The target was a DUF3006 domain-containing protein from Halobacillus.

Target sequence: MRYTIDRFENGKAVLLEKGNEFNEKLIPIERMPSHAKEGDLVEPADLGHGKDYQVLEQETAERRKQAKEKLEKLKKKNKKK

Starting minibinder sequence: SNEILYVKSLRIATPNNLIIVRVGEGDTYEPLSIDDIEDLAREFVKDLPGVTTVTVEVRGRDEDGREIRRVLEVPIN

Predicted starting complex, target first:
Amino acid sequence: MRYTIDRFENGKAVLLEKGNEFNEKLIPIERMPSHAKEGDLVEPADLGHGKDYQVLEQETAERRKQAKEKLEKLKKKNKKK
Amino acid sequence: SNEILYVKSLRIATPNNLIIVRVGEGDTYEPLSIDDIEDLAREFVKDLPGVTTVTVEVRGRDEDGREIRRVLEVPIN
Repeated sequence: MRYTIDRFENGKAVLLEKGNEFNEKLIPIERMPSHAKEGDLVEPADLGHGKDYQVLEQETAERRKQAKEKLEKLKKKNKKK
Repeated sequence: SNEILYVKSLRIATPNNLIIVRVGEGDTYEPLSIDDIEDLAREFVKDLPGVTTVTVEVRGRDEDGREIRRVLEVPIN
């Protein structure tokens, strides 16, 4: 099951479940990888030492690349007008 | 409006979807006008049926460096 990190608030990571994004899941920050950030995709993983999630690095990077490509396309369109 | 915000991420909400878009790389911010932000939000929801308005929370900084969470209501017509 895959989640997107919405934000960090009050010592918790707020996770949005794919397909059920309005039902927020709150996870203590300590259970997340230390490098996890807003917008990262994560999934449950037993990493030991109290870490319950791993960042989906390739999928996260692909989503950021697609967002950047959309942004650059829109900037070029607006510049011509 | 032509105001420039320094955007880290956008939270794009429709009645049935929430999409989190990280715009800056690492700890950087992307300077975007309000019009650019609205156009980007429209691009992310363009294939979703029945969406007439989206709520966009802009997470970033203003020109004075103050942290902001600016809410925009964006029409999709």

All structures and binding effects here are model predictions, so experiments might show something different.

## Step 1: Arg59

Changing arginine 59 to tyrosine was predicted to render the binder less potent at binding the target. From the binder's fourth strand, Arg59 had formed salt bridges with target Asp6 and Glu38 and a hydrogen bond to the Asp6 backbone. Tyrosine found no lasting partner, and binder Ser9 also lost its hydrogen bond to target Glu38. This acidic patch probably favored a positive charge, despite target Arg7 nearby, and arginine stayed.

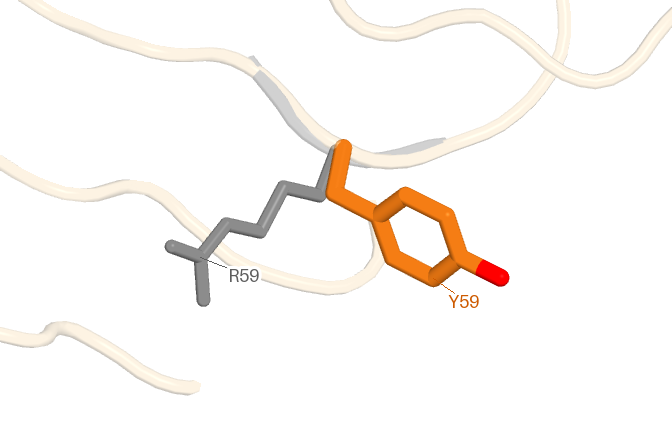
Arginine 59 to tyrosine, with the old binder laid onto the new pose, the old side chain gray and the new one orange; target residues, blue in close-ups, are too distant to appear here. Throughout, dashed lines are the polar contacts of just the one model drawn; the text goes by what most predictions agree on, which may be fewer bonds.

## Step 2: Leu32

Once leucine 32 was changed to aspartate, the binder was expected to grip the target far more loosely than the parent sequence did. Leu32, on the third strand, had rested against target Leu71, whereas the variant could not be placed reliably on the target. The likely cause was the cost of burying a charge against a nonpolar helix face. Leucine was retained.

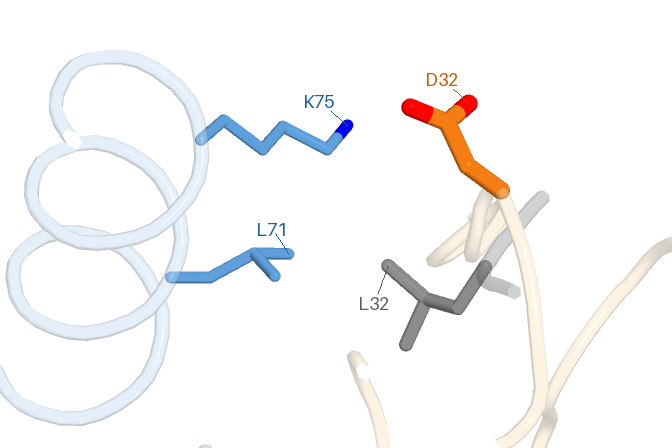
Leucine 32 to aspartate, with the variant laid onto the earlier pose beside target Leu71 and Lys75.

## Step 3: Asp27

Changing aspartate 27 to alanine kept predicted affinity essentially unchanged. This binder loop residue had formed a salt bridge with target Lys37, and alanine put nothing in its place. The bridge seemed to contribute little, as is common when water competes for the charges. The substitution was not kept.

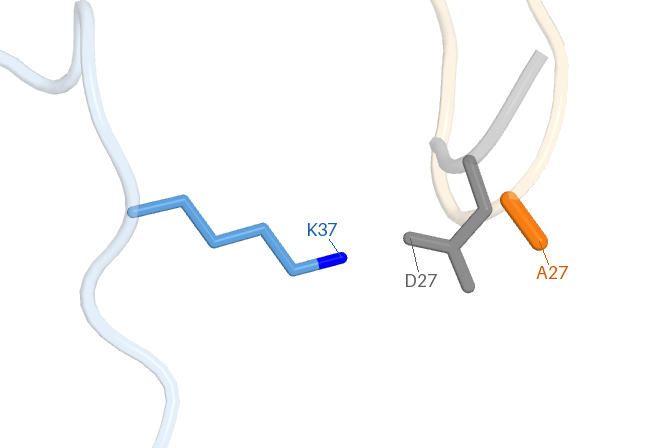
Aspartate 27 to alanine, shown with target Lys37.

## Step 4: Leu40

The substitution of leucine 40 to glutamine rendered the binder less potent in the prediction. Leu40, on the binder's first helix, had nestled among target Lys70, Leu71 and Leu74. Glutamine reached only Leu74, and binder Phe44 lost contact with target Lys70. A polar amide was apparently a poor match for this largely nonpolar surface, and leucine remained.

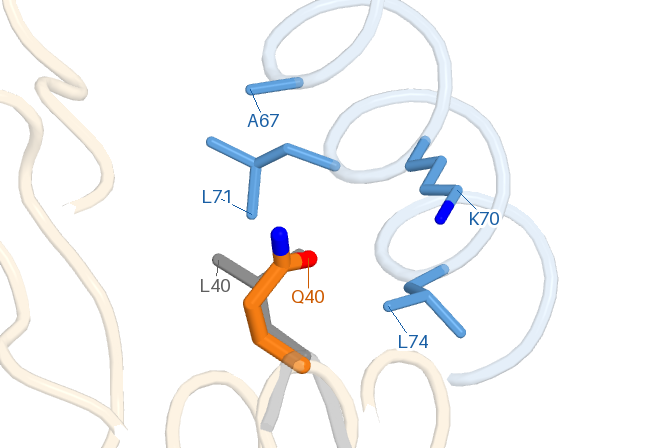
Leucine 40 to glutamine, with target Ala67, Lys70, Leu71 and Leu74.

## Step 5: Asp27

With aspartate 27 changed to glutamine, the modelled binder gripped the target about as tightly as the parent sequence. The loop again lost its salt bridge to target Lys37, while another appeared between binder Arg69 and target Glu9. Together with the alanine result, this suggested that the charge at position 27 was dispensable. The parent sequence stood.

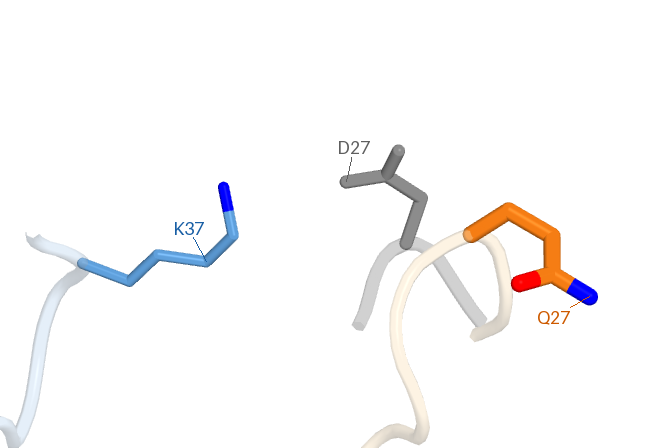
Aspartate 27 to glutamine, shown with target Lys37.

## Step 6: Asn16

Changing asparagine 16 to serine left computed affinity about where it was. Both side chains, in a binder loop, only grazed target Phe22, so exchanging one small polar group for another had little to disturb. Serine was not carried forward.

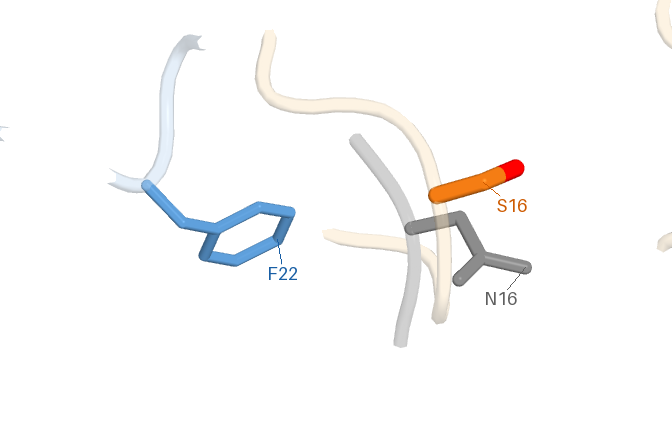
Asparagine 16 to serine, shown with target Phe22.

## Step 7: Pro15

Changing proline 15 to glutamate made the binder neither more nor less potent in the prediction. This loop position stayed at the fringe of target Phe22 with either residue. Neither the rigid ring nor the added charge appeared to matter there, and proline stayed.

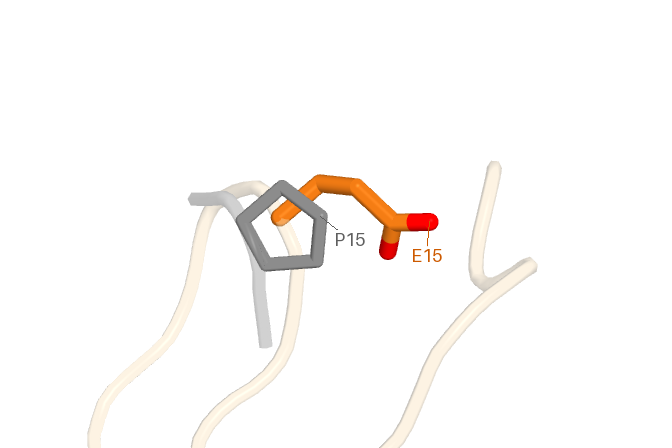
Proline 15 to glutamate, with no target residue near enough to be drawn.

## Step 8: Phe44

Once phenylalanine 44 was changed to tryptophan, the expected grip roughly matched that of the parent sequence. Either ring, projecting from the binder's first helix, lay against target Ala67 and Lys70. Contacts shifted elsewhere: binder Val23 met target Leu71, for example, while binder Ile20 left target Thr4. The site seemed to accommodate a larger aromatic group without rewarding it, and phenylalanine was retained.

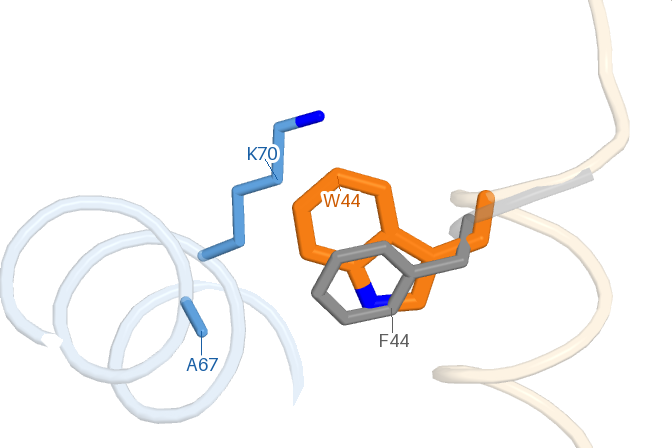
Phenylalanine 44 to tryptophan, with target Ala67 and Lys70.

## Step 9: Ile20

Changing isoleucine 20 to proline had no clear effect on predicted affinity. On the binder's second strand, Ile20 had covered target Thr4, Asp6, Leu16 and Gly39. Proline kept Thr4 and Leu16 and added a backbone hydrogen bond to target Arg63, while neighbouring binder Leu18 and Arg22 gave up some packing. Gains and losses may have cancelled, and the next step began from the same parent sequence.

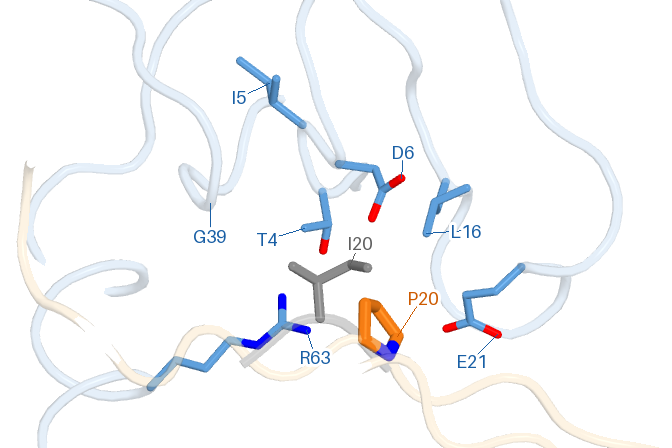
Isoleucine 20 to proline, among target Thr4, Asp6, Leu16, Glu21, Gly39 and Arg63.

## Step 10: Asp36

Changing aspartate 36 to leucine was predicted to render the binder more potent. Asp36, on the first helix, had hydrogen-bonded to target Asn78. Leucine instead settled against target Leu74 and Lys75, and binder Glu43 also came into contact with Leu74. Extending the nonpolar cover along the target helix was probably worth more than the polar bond. Leu36 entered the parent sequence.

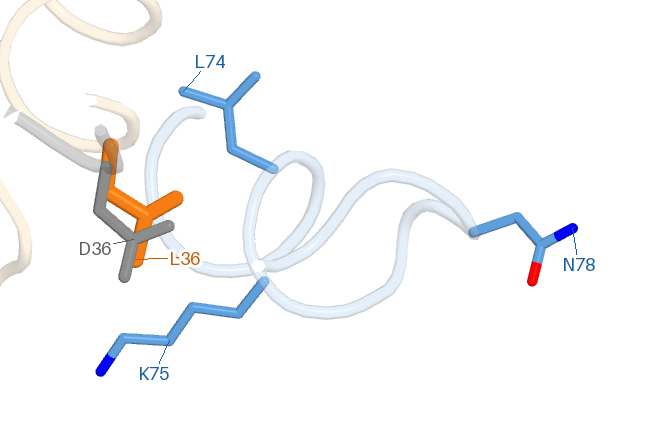
Aspartate 36 to leucine, with target Leu74, Lys75 and Asn78.

## Step 11: Val23

With valine 23 changed to leucine, the binder was expected to hold on about as tightly as the parent sequence. Val23, in a loop, had only skimmed target Leu71. Leucine leaned on target Lys68 and made a backbone hydrogen bond to it. Those gains may have been offset, since binder Lys8 lost a salt bridge to target Glu38 and binder Arg22 lost packing against target Arg64. Valine stayed.

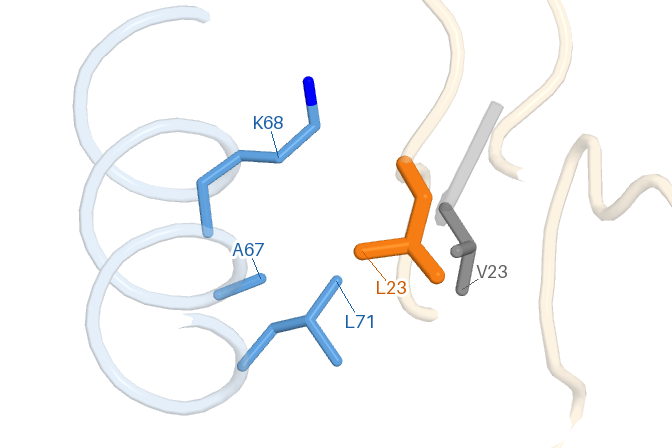
Valine 23 to leucine, with target Ala67, Lys68 and Leu71.

## Step 12: Val71

Changing valine 71 to threonine kept modelled affinity level. This position on the binder's fifth strand made no persistent contact with the target before or after, which was consistent with the result. The substitution was set aside.

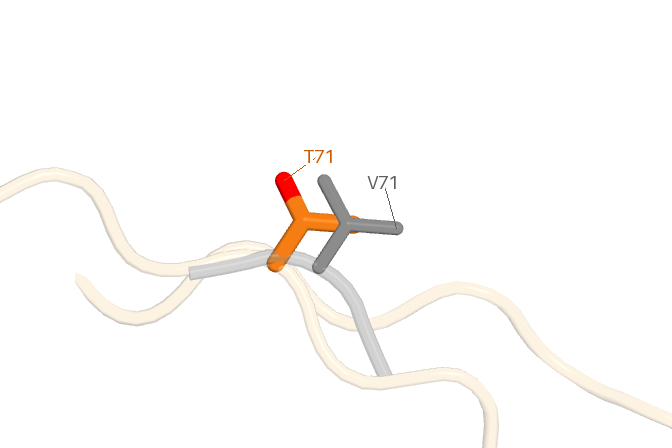
Valine 71 to threonine, with no target residue within drawing range.

## Step 13: Asn16

Changing asparagine 16 to tryptophan rendered the binder neither more nor less potent, as computed. Even this large ring merely brushed target Phe22. As with serine, the loop position seemed too peripheral for side-chain size to count, and asparagine remained.

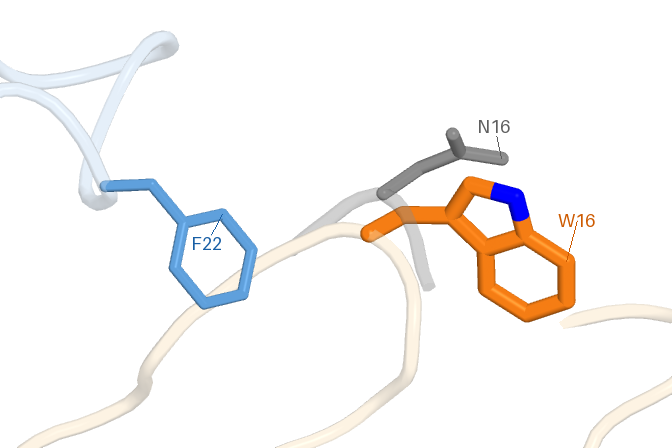
Asparagine 16 to tryptophan, shown with target Phe22.

## Step 14: Leu36

Once leucine 36 was changed to glutamate, the predicted grip was looser than that of the parent sequence. Glutamate abandoned target Leu74 and Lys75 to lie against target Asn78, hydrogen-bonding to it as aspartate had. Both acids thus fared worse than leucine, supporting the inference that this helix position was better used for nonpolar packing. Leu36 was retained.

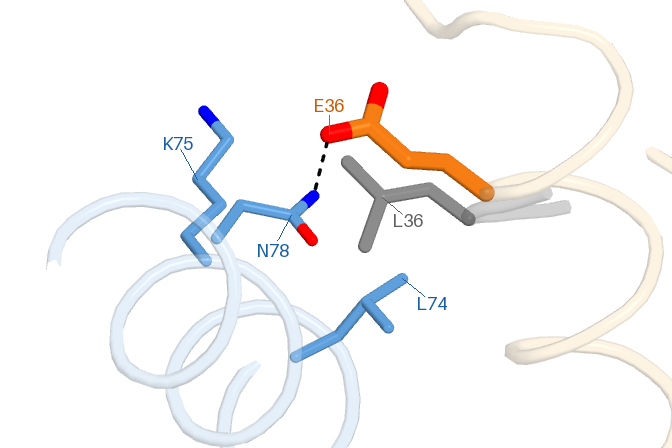
Leucine 36 to glutamate, with target Leu74, Lys75 and Asn78.

## Step 15: Asp39

Changing aspartate 39 to isoleucine lowered predicted affinity. Both residues, on the binder's first helix, touched target Leu74, so the local contacts did not explain the loss. Binder Glu30 came close to the similarly charged target Glu72, and a beta-branched side chain may have fitted awkwardly, but neither cause was established. Aspartate stayed.

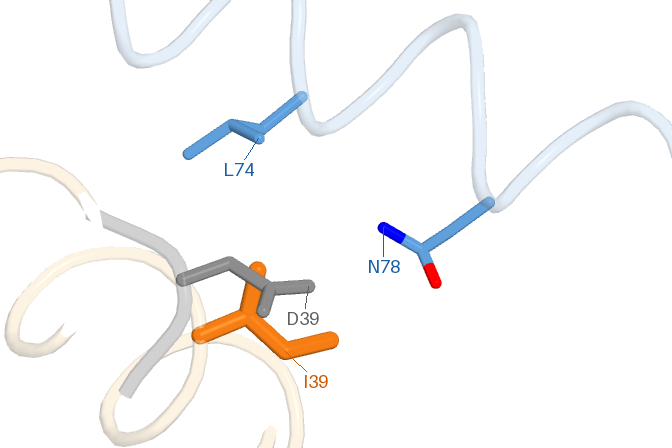
Aspartate 39 to isoleucine, with target Leu74 and Asn78.

## Step 16: Arg22

Changing arginine 22 to phenylalanine was predicted to render the binder far more potent. On the second strand, Arg22 had formed a salt bridge with target Asp40 but also pressed against the positively charged target Lys37 and Arg64. Phenylalanine lay over target Asp6, Glu38 and Gly39, and binder Glu25 now rested against Lys37 and Arg64.

The ring probably suited the flat surface around the glycine while also relieving charge repulsion. That apparently outweighed losses elsewhere, including the contact of binder Ile20 with target Thr4. Binder Phe22 joined Leu36 in the parent sequence.

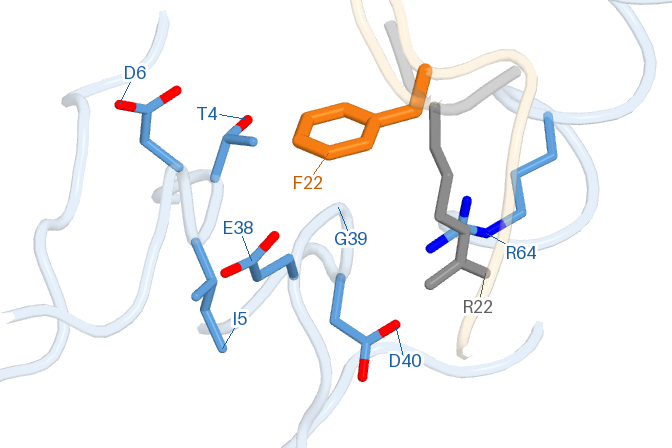
Arginine 22 to phenylalanine, among target Thr4, Asp6, Glu38, Gly39, Asp40 and Arg64.

## Step 17: Val23

When valine 23 was changed to leucine in this new background, the modelled grip was about as tight as the parent sequence's. The loop went from glancing contact with target Lys68 and Leu71 to firm contact with target Ala67 and Lys68, including a backbone hydrogen bond to the latter. Nothing was visibly lost this time, so the contacts left the lack of benefit unexplained. Valine was kept.

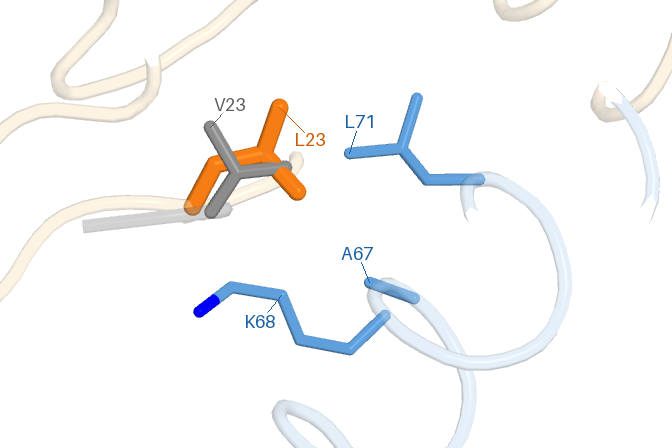
Valine 23 to leucine, beside target Ala67, Lys68 and Leu71.

## Step 18: Ile20

Changing isoleucine 20 to proline in the current parent sequence raised predicted affinity. Ile20 had by now been touching only target Leu16, whereas proline reached target Thr4, Leu16 and Glu21. Binder Phe22 also gained contact with Thr4, although binder Arg59 lost its salt bridge to target Asp6.

The same substitution had been neutral in step 9, before binder Leu36 and Phe22 were present. Plausibly the neighbouring phenylalanine had changed how the second strand sat, leaving proline the better fit. Pro20 was carried forward.

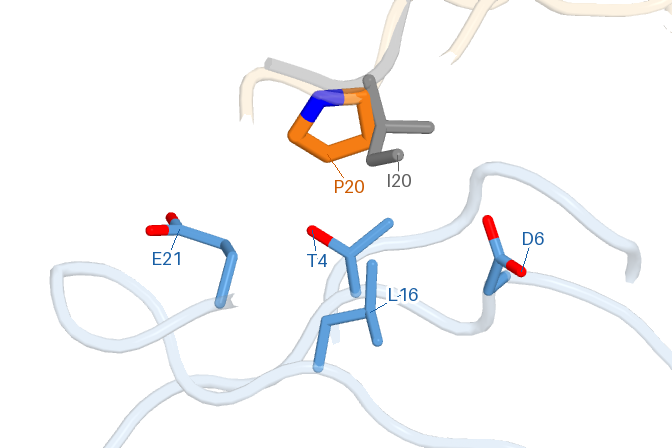
Isoleucine 20 to proline, with target Thr4, Asp6, Leu16 and Glu21.

## Step 19: Asn17

Changing asparagine 17 to methionine left the binder neither more nor less potent in the prediction. Either residue at this second-strand position made only marginal contact with target Phe22, so the added hydrophobicity seemed to go unused. Asparagine remained.

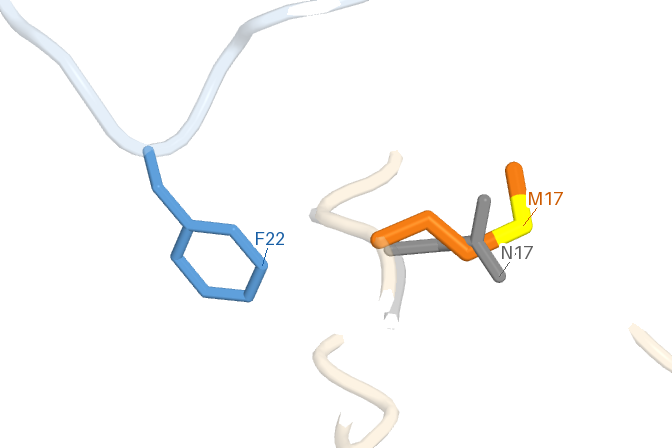
Asparagine 17 to methionine, shown with target Phe22.

## What the predictions favored

The best design in the series combined Pro20, Phe22 and Leu36. It was predicted to bind far better than the starting sequence, and its interface was modelled with confidence.

Final sequence: SNEILYVKSLRIATPNNLIPVFVGEGDTYEPLSIDLIEDLAREFVKDLPGVTTVTVEVRGRDEDGREIRRVLEVPIN

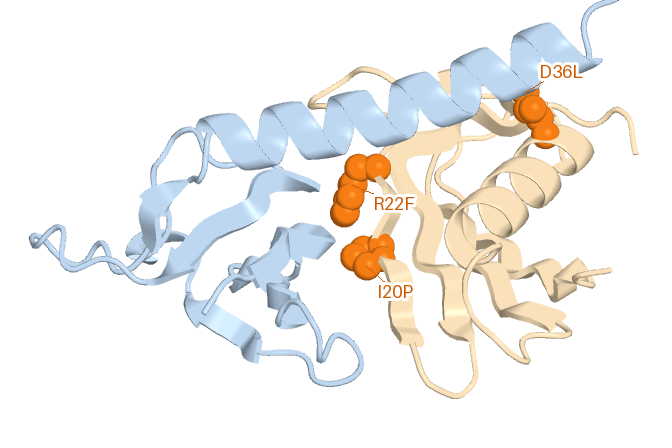
The whole final complex, with the target pale blue, the binder pale orange and the side chains that differ from the start as orange spheres.

Against the target helix bearing Leu71 and Leu74, the predictions favored leucines at binder positions 32, 36 and 40, with an aromatic ring at 44 over target Ala67 and Lys70. Acidic or polar replacements for those leucines were changes to avoid, above all aspartate at 32. Hydrophobicity did not help everywhere, since position 39 did better with aspartate than with isoleucine.

Over the target's strands, the predictions favored phenylalanine rather than arginine at binder position 22 and, in that setting, proline at 20 against target Thr4 and Leu16. Arginine was preferred to tyrosine at 59 in the starting background, although in the final complex the salt bridges to target Glu38 and Asp6 came from binder Lys8 and Arg11. Binder positions 15, 16, 17, 23, 27 and 71 were indifferent to the substitutions tried. Overall, the predictions favored close-fitting nonpolar side chains on both the helix and the strands of the target, even at the cost of a hydrogen bond or salt bridge.